Side chain substitutions in a nanobody against a bacterial antibiotic biosynthesis monooxygenase

The starting design was a nanobody modelled against a bacterial antibiotic biosynthesis monooxygenase, where it lay across a helix, the following loop and a strand. Every structure and binding effect described here is a computed estimate, and none was measured.

Target sequence: MTIKTISETVNLQDQPAYIIKMRAKSGNGDKLFKLATIGMEKSGASDRFIILREDDDPDVLWNVEVFRSAEAKEGYETSALADELRDEIIDLLAEPPMRIAVHPYSALPLNQSVN

Starting nanobody: QVQLVESGGGLVQPGGSLRLSCVASGFTTSSSSMYTMGWFRQAPGKEREGLSRIWVYRRSWTSYSDSVKGRFTISRDNAKNTVYLQMNSLKPEDTAVYYCARTDELGVNWDAYKYWGQGTQVTVSS

The two are predicted to dock like this:
Amino acid sequence: MTIKTISETVNLQDQPAYIIKMRAKSGNGDKLFKLATIGMEKSGASDRFIILREDDDPDVLWNVEVFRSAEAKEGYETSALADELRDEIIDLLAEPPMRIAVHPYSALPLNQSVN
Amino acid sequence: QVQLVESGGGLVQPGGSLRLSCVASGFTTSSSSMYTMGWFRQAPGKEREGLSRIWVYRRSWTSYSDSVKGRFTISRDNAKNTVYLQMNSLKPEDTAVYYCARTDELGVNWDAYKYWGQGTQVTVSS
Repeated sequence: MTIKTISETVNLQDQPAYIIKMRAKSGNGDKLFKLATIGMEKSGASDRFIILREDDDPDVLWNVEVFRSAEAKEGYETSALADELRDEIIDLLAEPPMRIAVHPYSALPLNQSVN
Repeated sequence: QVQLVESGGGLVQPGGSLRLSCVASGFTTSSSSMYTMGWFRQAPGKEREGLSRIWVYRRSWTSYSDSVKGRFTISRDNAKNTVYLQMNSLKPEDTAVYYCARTDELGVNWDAYKYWGQGTQVTVSS
């Protein structure tokens, strides 16, 4: 009798990801960070998502977002949530965003030992 | 298959004007997609130079290199899937092969352009 194991291992190097930089209009950094945080919390598409504020400019946001899979990325990118967030964020930006498509090479393990 | 095709080059006298067109075909178009189009040029013996770009989504943003700012204007006709470069006050040093290019990355990085046209010659001479 074979017991089927339902453990799917996602290879980190196969996960699509973005590095994104955004510059808010002067003094609008807090609004930009709030919208980006809402997007991160509501998307449900990513395993890893970090939003960073530049030390020297509070209006500049960086993020790194690692999607669970190519399918999850595509599902989010075509969603109404993503469309609404992009429209609201664009109104806050002083310049076009920068977005680079990447794949992770290595990362420290997430806190997976706690149950 | 994806293609970018430039047209509108030619011979013009100093101080004259030309309008270049770049027609895109074969690209998947989505209201959710964001991309950047750019104009570049290369004169013989010189490195390719980024001139202007237009970030395309529901709104368009533009930027220009210092060498062409105030003289060149990038624009887009969404219905025709065409990007234009209006070139005014042309100088002999504007003589080059002009290319349009596209990247699906969002950005200001001149090095990130993935798709390129074949180029159109612009000659500014007396």

Residues are numbered sequentially along each chain, without an antibody numbering scheme. Of the nanobody's three binding loops, CDR2 covered the target's helix and loop. Its Tyr57 lay against target Arg86 and Ile90, its Arg58 and Arg59 formed salt bridges with the helix's aspartates, and its Trp55 and Trp61 met target Pro96. In CDR3, Glu105 and Leu106 lay along the target's strand, while Met34 of CDR1 rested on target Arg86. This design was the initial reference, and each variant was built on and compared with the reference of the time.

With leucine in place of Tyr57, the nanobody was predicted to bind far more tightly. The tyrosine had hydrogen bonded to target Arg86 and packed against it and Ile90. Leucine gave up Arg86, kept Ile90 and reached target Pro97. A compact aliphatic side chain probably suited these two nonpolar neighbours well enough to outweigh the lost hydrogen bond. This variant became the reference.

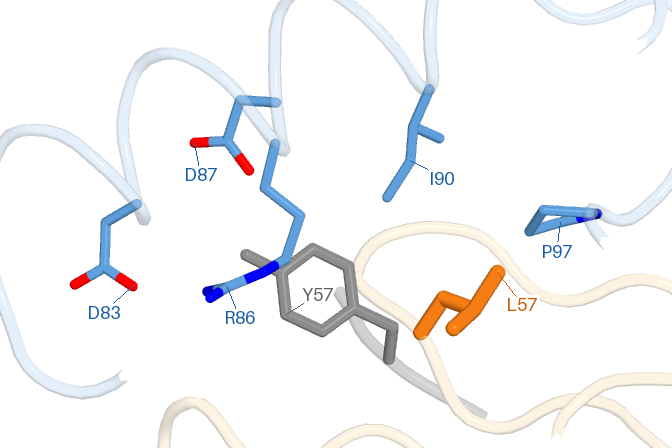
Leucine (orange) in place of Tyr57 (gray), with target residues including Arg86, Ile90 and Pro97 in blue. Throughout, dashed lines are the polar contacts of just the one model drawn; a bond that most other predictions lack is treated as absent in the text.

Glutamine in place of Leu106 gave a variant predicted to bind far more weakly. Leucine had rested on target Pro97, Met98 and Arg99, with a hydrogen bond between its backbone and that of Arg99. Glutamine kept both contacts with Arg99 but lost Pro97 and Met98, suggesting that the backbone bond needed nonpolar packing beside it.

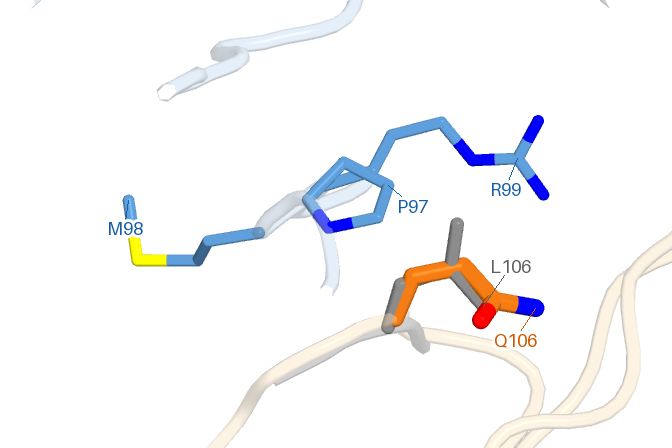
Glutamine in place of Leu106, beside target Pro97, Met98 and Arg99.

A variant with serine in place of Arg58 and tyrosine in place of Trp61 was predicted to bind much more weakly. In the reference, the arginine formed a salt bridge with target Asp87, and the tryptophan spread over target Ile90, Leu93, Glu95 and Pro96. The variant could not be placed reliably on the target, and the effects of the two smaller side chains could not be separated here.

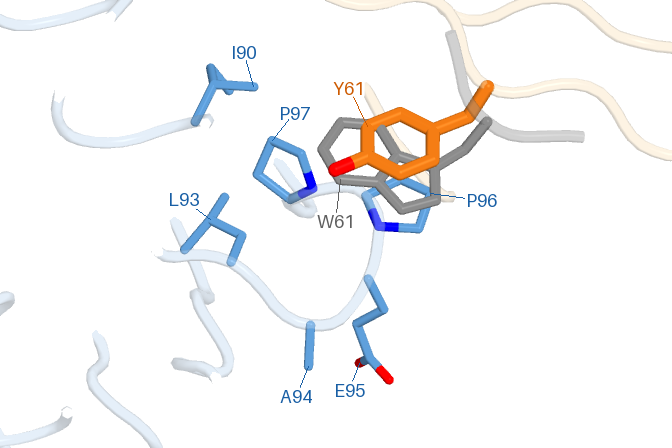
Tyrosine in place of Trp61, with target Ile90 and the loop from Leu93 to Pro97.

Glutamine in place of Met34, together with threonine in place of Gly107, led to tighter predicted binding. Glutamine retained a backbone hydrogen bond to target Arg99 but lost methionine's packing on target Arg86 and Arg99. Threonine, like glycine, only grazed target Pro97, although binder Trp61 now packed against that proline. These contacts did not reveal which substitution helped, and both were carried into the new reference.

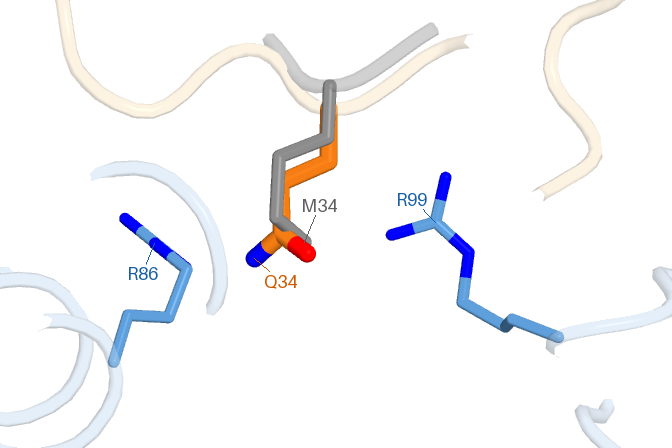
Glutamine in place of Met34, near target Arg86 and Arg99.

When histidine stood in place of Leu57 and lysine in place of Arg58, predicted binding was far weaker. No dependable arrangement of the complex emerged. Polar histidine may have fitted poorly against target Ile90 and Pro97, or lysine, though still positive, may have paired less well with target Asp87.

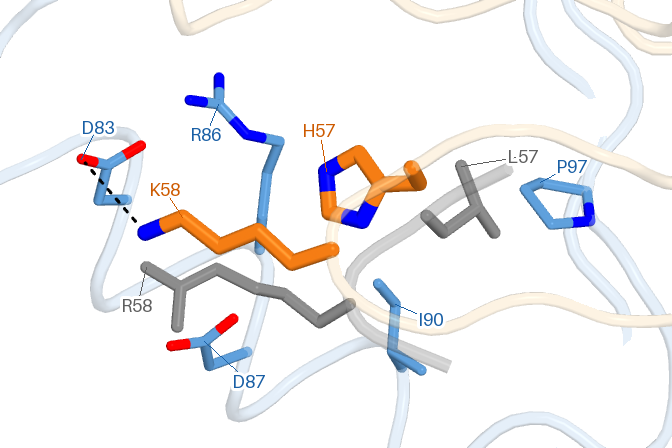
Histidine in place of Leu57 and lysine in place of Arg58, near target Asp87, Ile90 and Pro97.

With histidine in place of Ser32 and phenylalanine in place of Leu106, the nanobody was predicted to bind much more weakly. The serine had only brushed the target's helix, whereas histidine leaned on target Thr78. Phenylalanine kept all of leucine's partners and its backbone hydrogen bond. The contacts thus left the loss unexplained, and either ring might have fitted awkwardly.

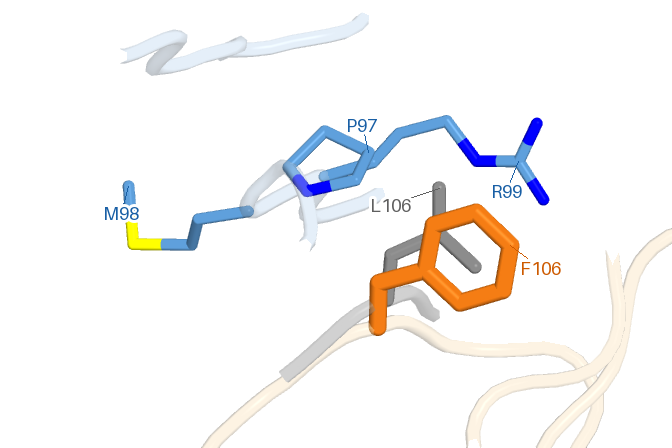
Phenylalanine in place of Leu106, beside target Pro97, Met98 and Arg99.

Threonine in place of Leu106 greatly weakened predicted binding. The variant's position on the target was uncertain. Threonine is shorter and more polar than leucine and branches close to the backbone, so it probably could not cover target Pro97 and Met98 in the same way.

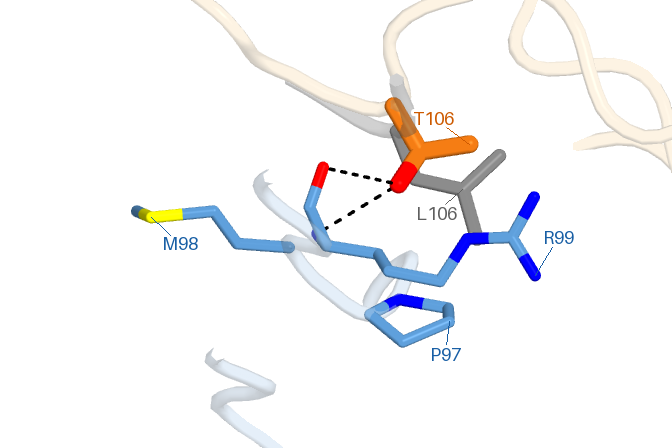
Threonine in place of Leu106, with target Pro97, Met98 and Arg99.

The variant with tyrosine in place of Arg58 was predicted to bind about as tightly as the reference. Tyrosine lost the salt bridge to target Asp87 but still lay against Asp87 and Ile90, and it added target Asp91. Elsewhere, binder Trp61 lost its contact with target Pro97. The positive charge appeared dispensable when another large side chain covered the helix. The reference kept arginine.

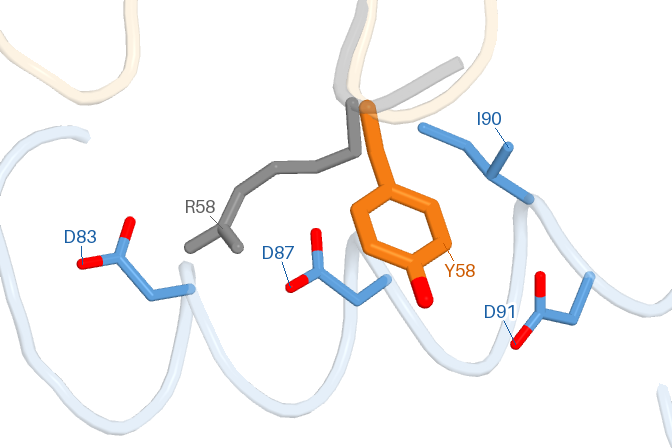
Tyrosine in place of Arg58, near target Asp83, Asp87, Ile90 and Asp91.

Arginine in place of Leu106 produced a nanobody predicted to bind far more weakly. Its placement was too uncertain for contacts to be read. A charged group was probably a poor replacement for leucine on target Pro97 and Met98, particularly next to the like charge of target Arg99.

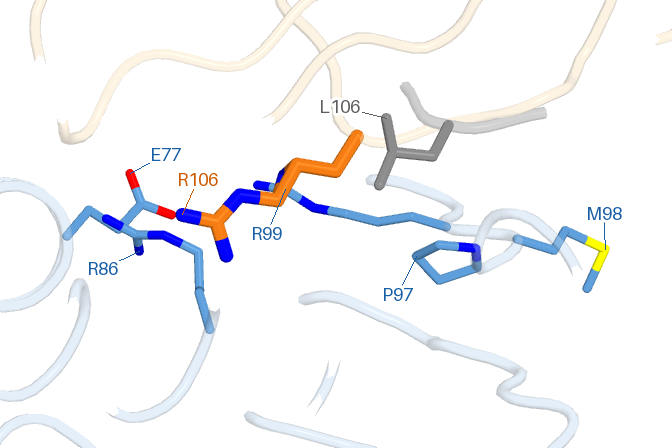
Arginine in place of Leu106, with target Arg86, Pro97, Met98 and Arg99.

Valine in place of Ser31 and threonine in place of Ser32 left predicted binding essentially unchanged. Both serines had merely skimmed the target's helix. Valine made no lasting contact, while threonine settled against target Arg86. This edge of the interface seemed to contribute little, and neither substitution was kept.

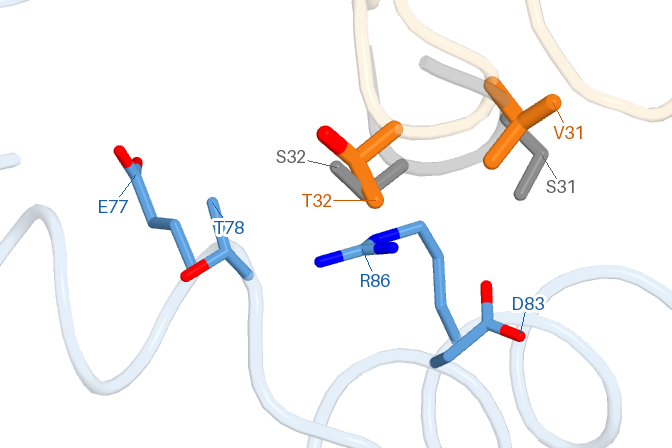
Valine in place of Ser31 and threonine in place of Ser32, near target Glu77, Thr78, Asp83 and Arg86.

With proline in place of Thr107, the nanobody was predicted to bind much more weakly. Threonine's faint contact with target Pro97 disappeared, and binder Val108 came to rest on target Met98. Such small changes hardly explained the loss. Proline restricts the backbone and lacks an amide hydrogen, so it may have distorted CDR3 next to binder Leu106.

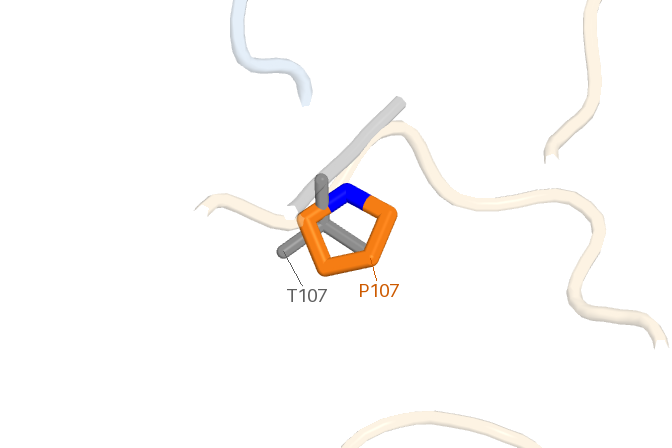
Proline in place of Thr107, with no target residue close enough to be drawn.

Glutamine in place of Leu106, now in the reference carrying Gln34 and Thr107, again made predicted binding far weaker. This time the complex had no trustworthy arrangement. The intervening substitutions apparently had not reduced the dependence on leucine's packing along the target's strand.

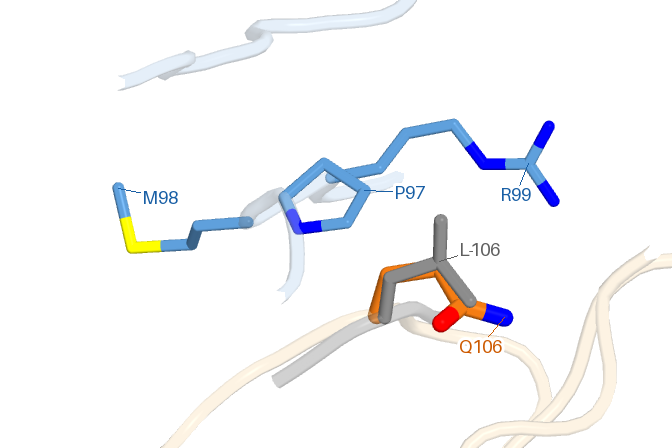
Glutamine in place of Leu106, with target Pro97, Met98 and Arg99.

Asparagine in place of Ser32 made no appreciable difference to predicted binding. It packed against target Asp83 and Arg86, which serine had scarcely reached. The added contact may have been offset by the cost of stripping water from polar groups. Serine stayed in the reference.

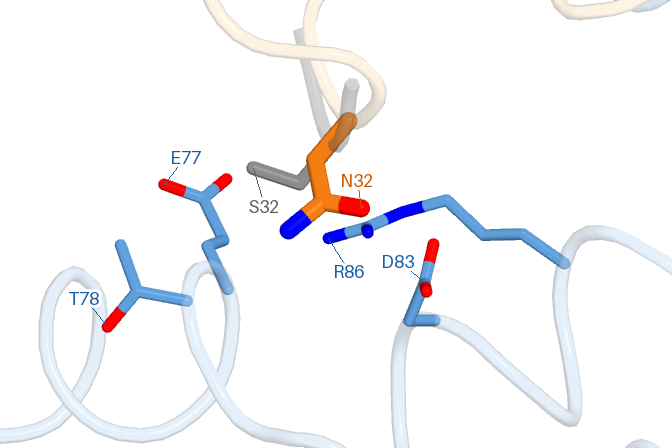
Asparagine in place of Ser32, near target Glu77, Thr78, Asp83 and Arg86.

A variant with lysine in place of Glu105 was predicted to bind far more weakly. Glutamate had lain against target Ile100, and the variant found no reliable position. Since the glutamate had shown no salt bridge to the target, the cause was unclear. Reversing the charge near target Arg99, or unsettling CDR3 itself, might have been responsible.

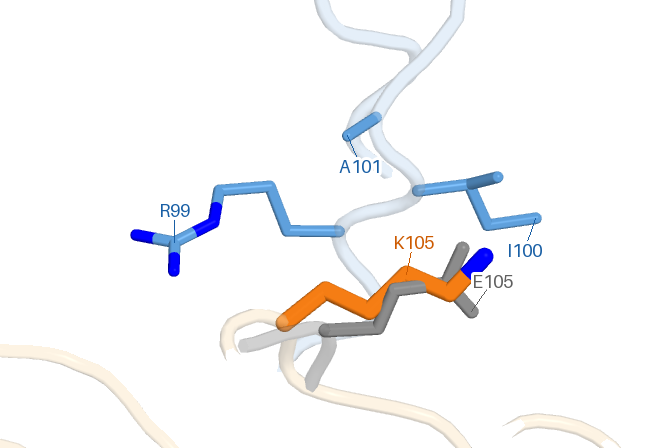
Lysine in place of Glu105, laid onto the reference's pose beside target Arg99, Ile100 and Ala101.

Isoleucine in place of Trp55 weakened predicted binding. Both side chains touched target Pro96, but other contacts shifted. Binder Gln34 lost its backbone hydrogen bond to target Arg99, binder Leu57 left target Pro97, and binder Arg58 no longer packed against target Asp87. Meanwhile, binder Thr29 met target Thr78, and binder Ser30 hydrogen bonded to target Glu74. The bulky tryptophan may therefore have helped set the angle of the whole nanobody.

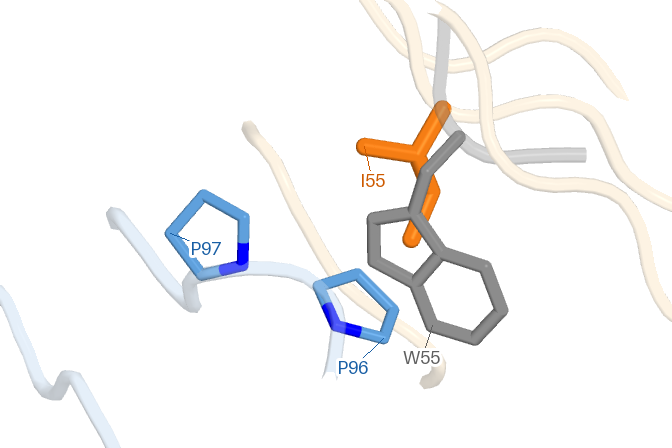
Isoleucine in place of Trp55, beside target Pro96 and Pro97.

With serine in place of Val108, the nanobody was predicted to bind more tightly. Neither residue touched the target consistently, so the contacts offered no explanation. A small polar side chain may have suited the shape or solvent exposure of CDR3. This variant became the reference.

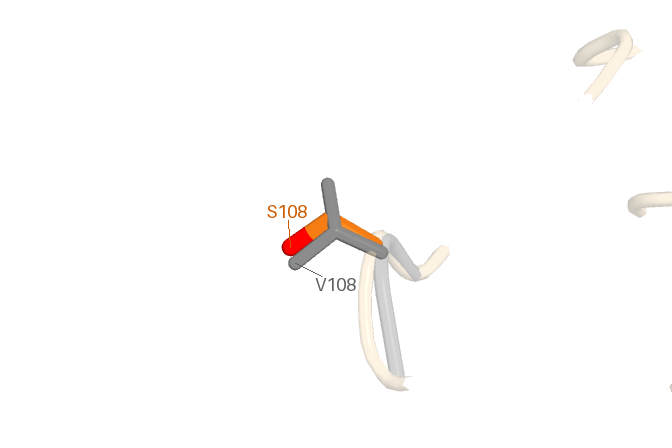
Serine in place of Val108, with no target residue close enough to be drawn.

Tyrosine in place of Trp61, on its own, gave a variant predicted to bind much more weakly. Tryptophan had spanned target Leu93, Glu95, Pro96 and Pro97, and without it the nanobody could not be positioned with confidence. Tyrosine's smaller ring probably covered too little of this loop. This substitution could thus have accounted for the earlier loss when it was paired with serine in place of Arg58, although that serine was never examined alone.

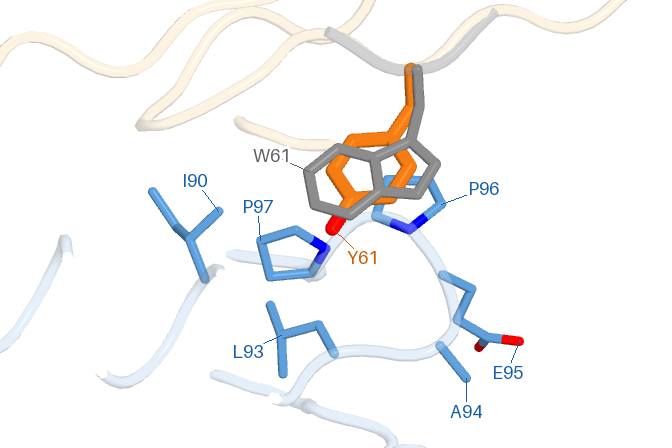
Tyrosine in place of Trp61, laid onto the reference's pose with target Ile90 and the loop from Leu93 to Pro97.

The best design of the series carried Gln34, Leu57, Thr107 and Ser108. It was predicted to bind far more tightly than the starting design, and its interface was modelled with confidence.

Final nanobody: QVQLVESGGGLVQPGGSLRLSCVASGFTTSSSSQYTMGWFRQAPGKEREGLSRIWVLRRSWTSYSDSVKGRFTISRDNAKNTVYLQMNSLKPEDTAVYYCARTDELTSNWDAYKYWGQGTQVTVSS

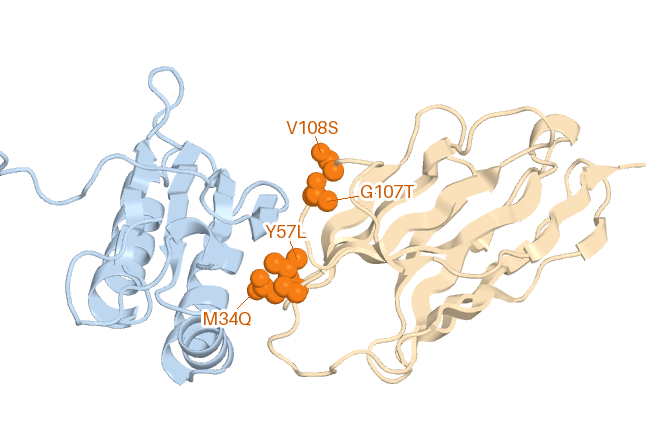
The whole final complex, with the target in pale blue, the nanobody in pale orange and the side chains that differ from the start as orange spheres.

For this target, the predictions favored well-fitted nonpolar side chains over the stretch from Ile90 to Met98. In the binder, that meant leucine at 57 against target Ile90 and Pro97, tryptophans at 55 and 61 around target Pro96, and leucine at 106 on target Pro97 and Met98. Beside this packing, target Arg99 formed hydrogen bonds with binder Gln34, Asp104 and Leu106. The predictions also favored binder Glu105 over lysine, Gln34 and Thr107 as a pair, and serine over valine at 108.

Binder position 58 accepted arginine or tyrosine against the acidic helix, and positions 31 and 32 tolerated modest changes without benefit. The predictions argued against polar or charged residues at 106, smaller side chains in place of either tryptophan, a charge reversal at 105 and proline at 107.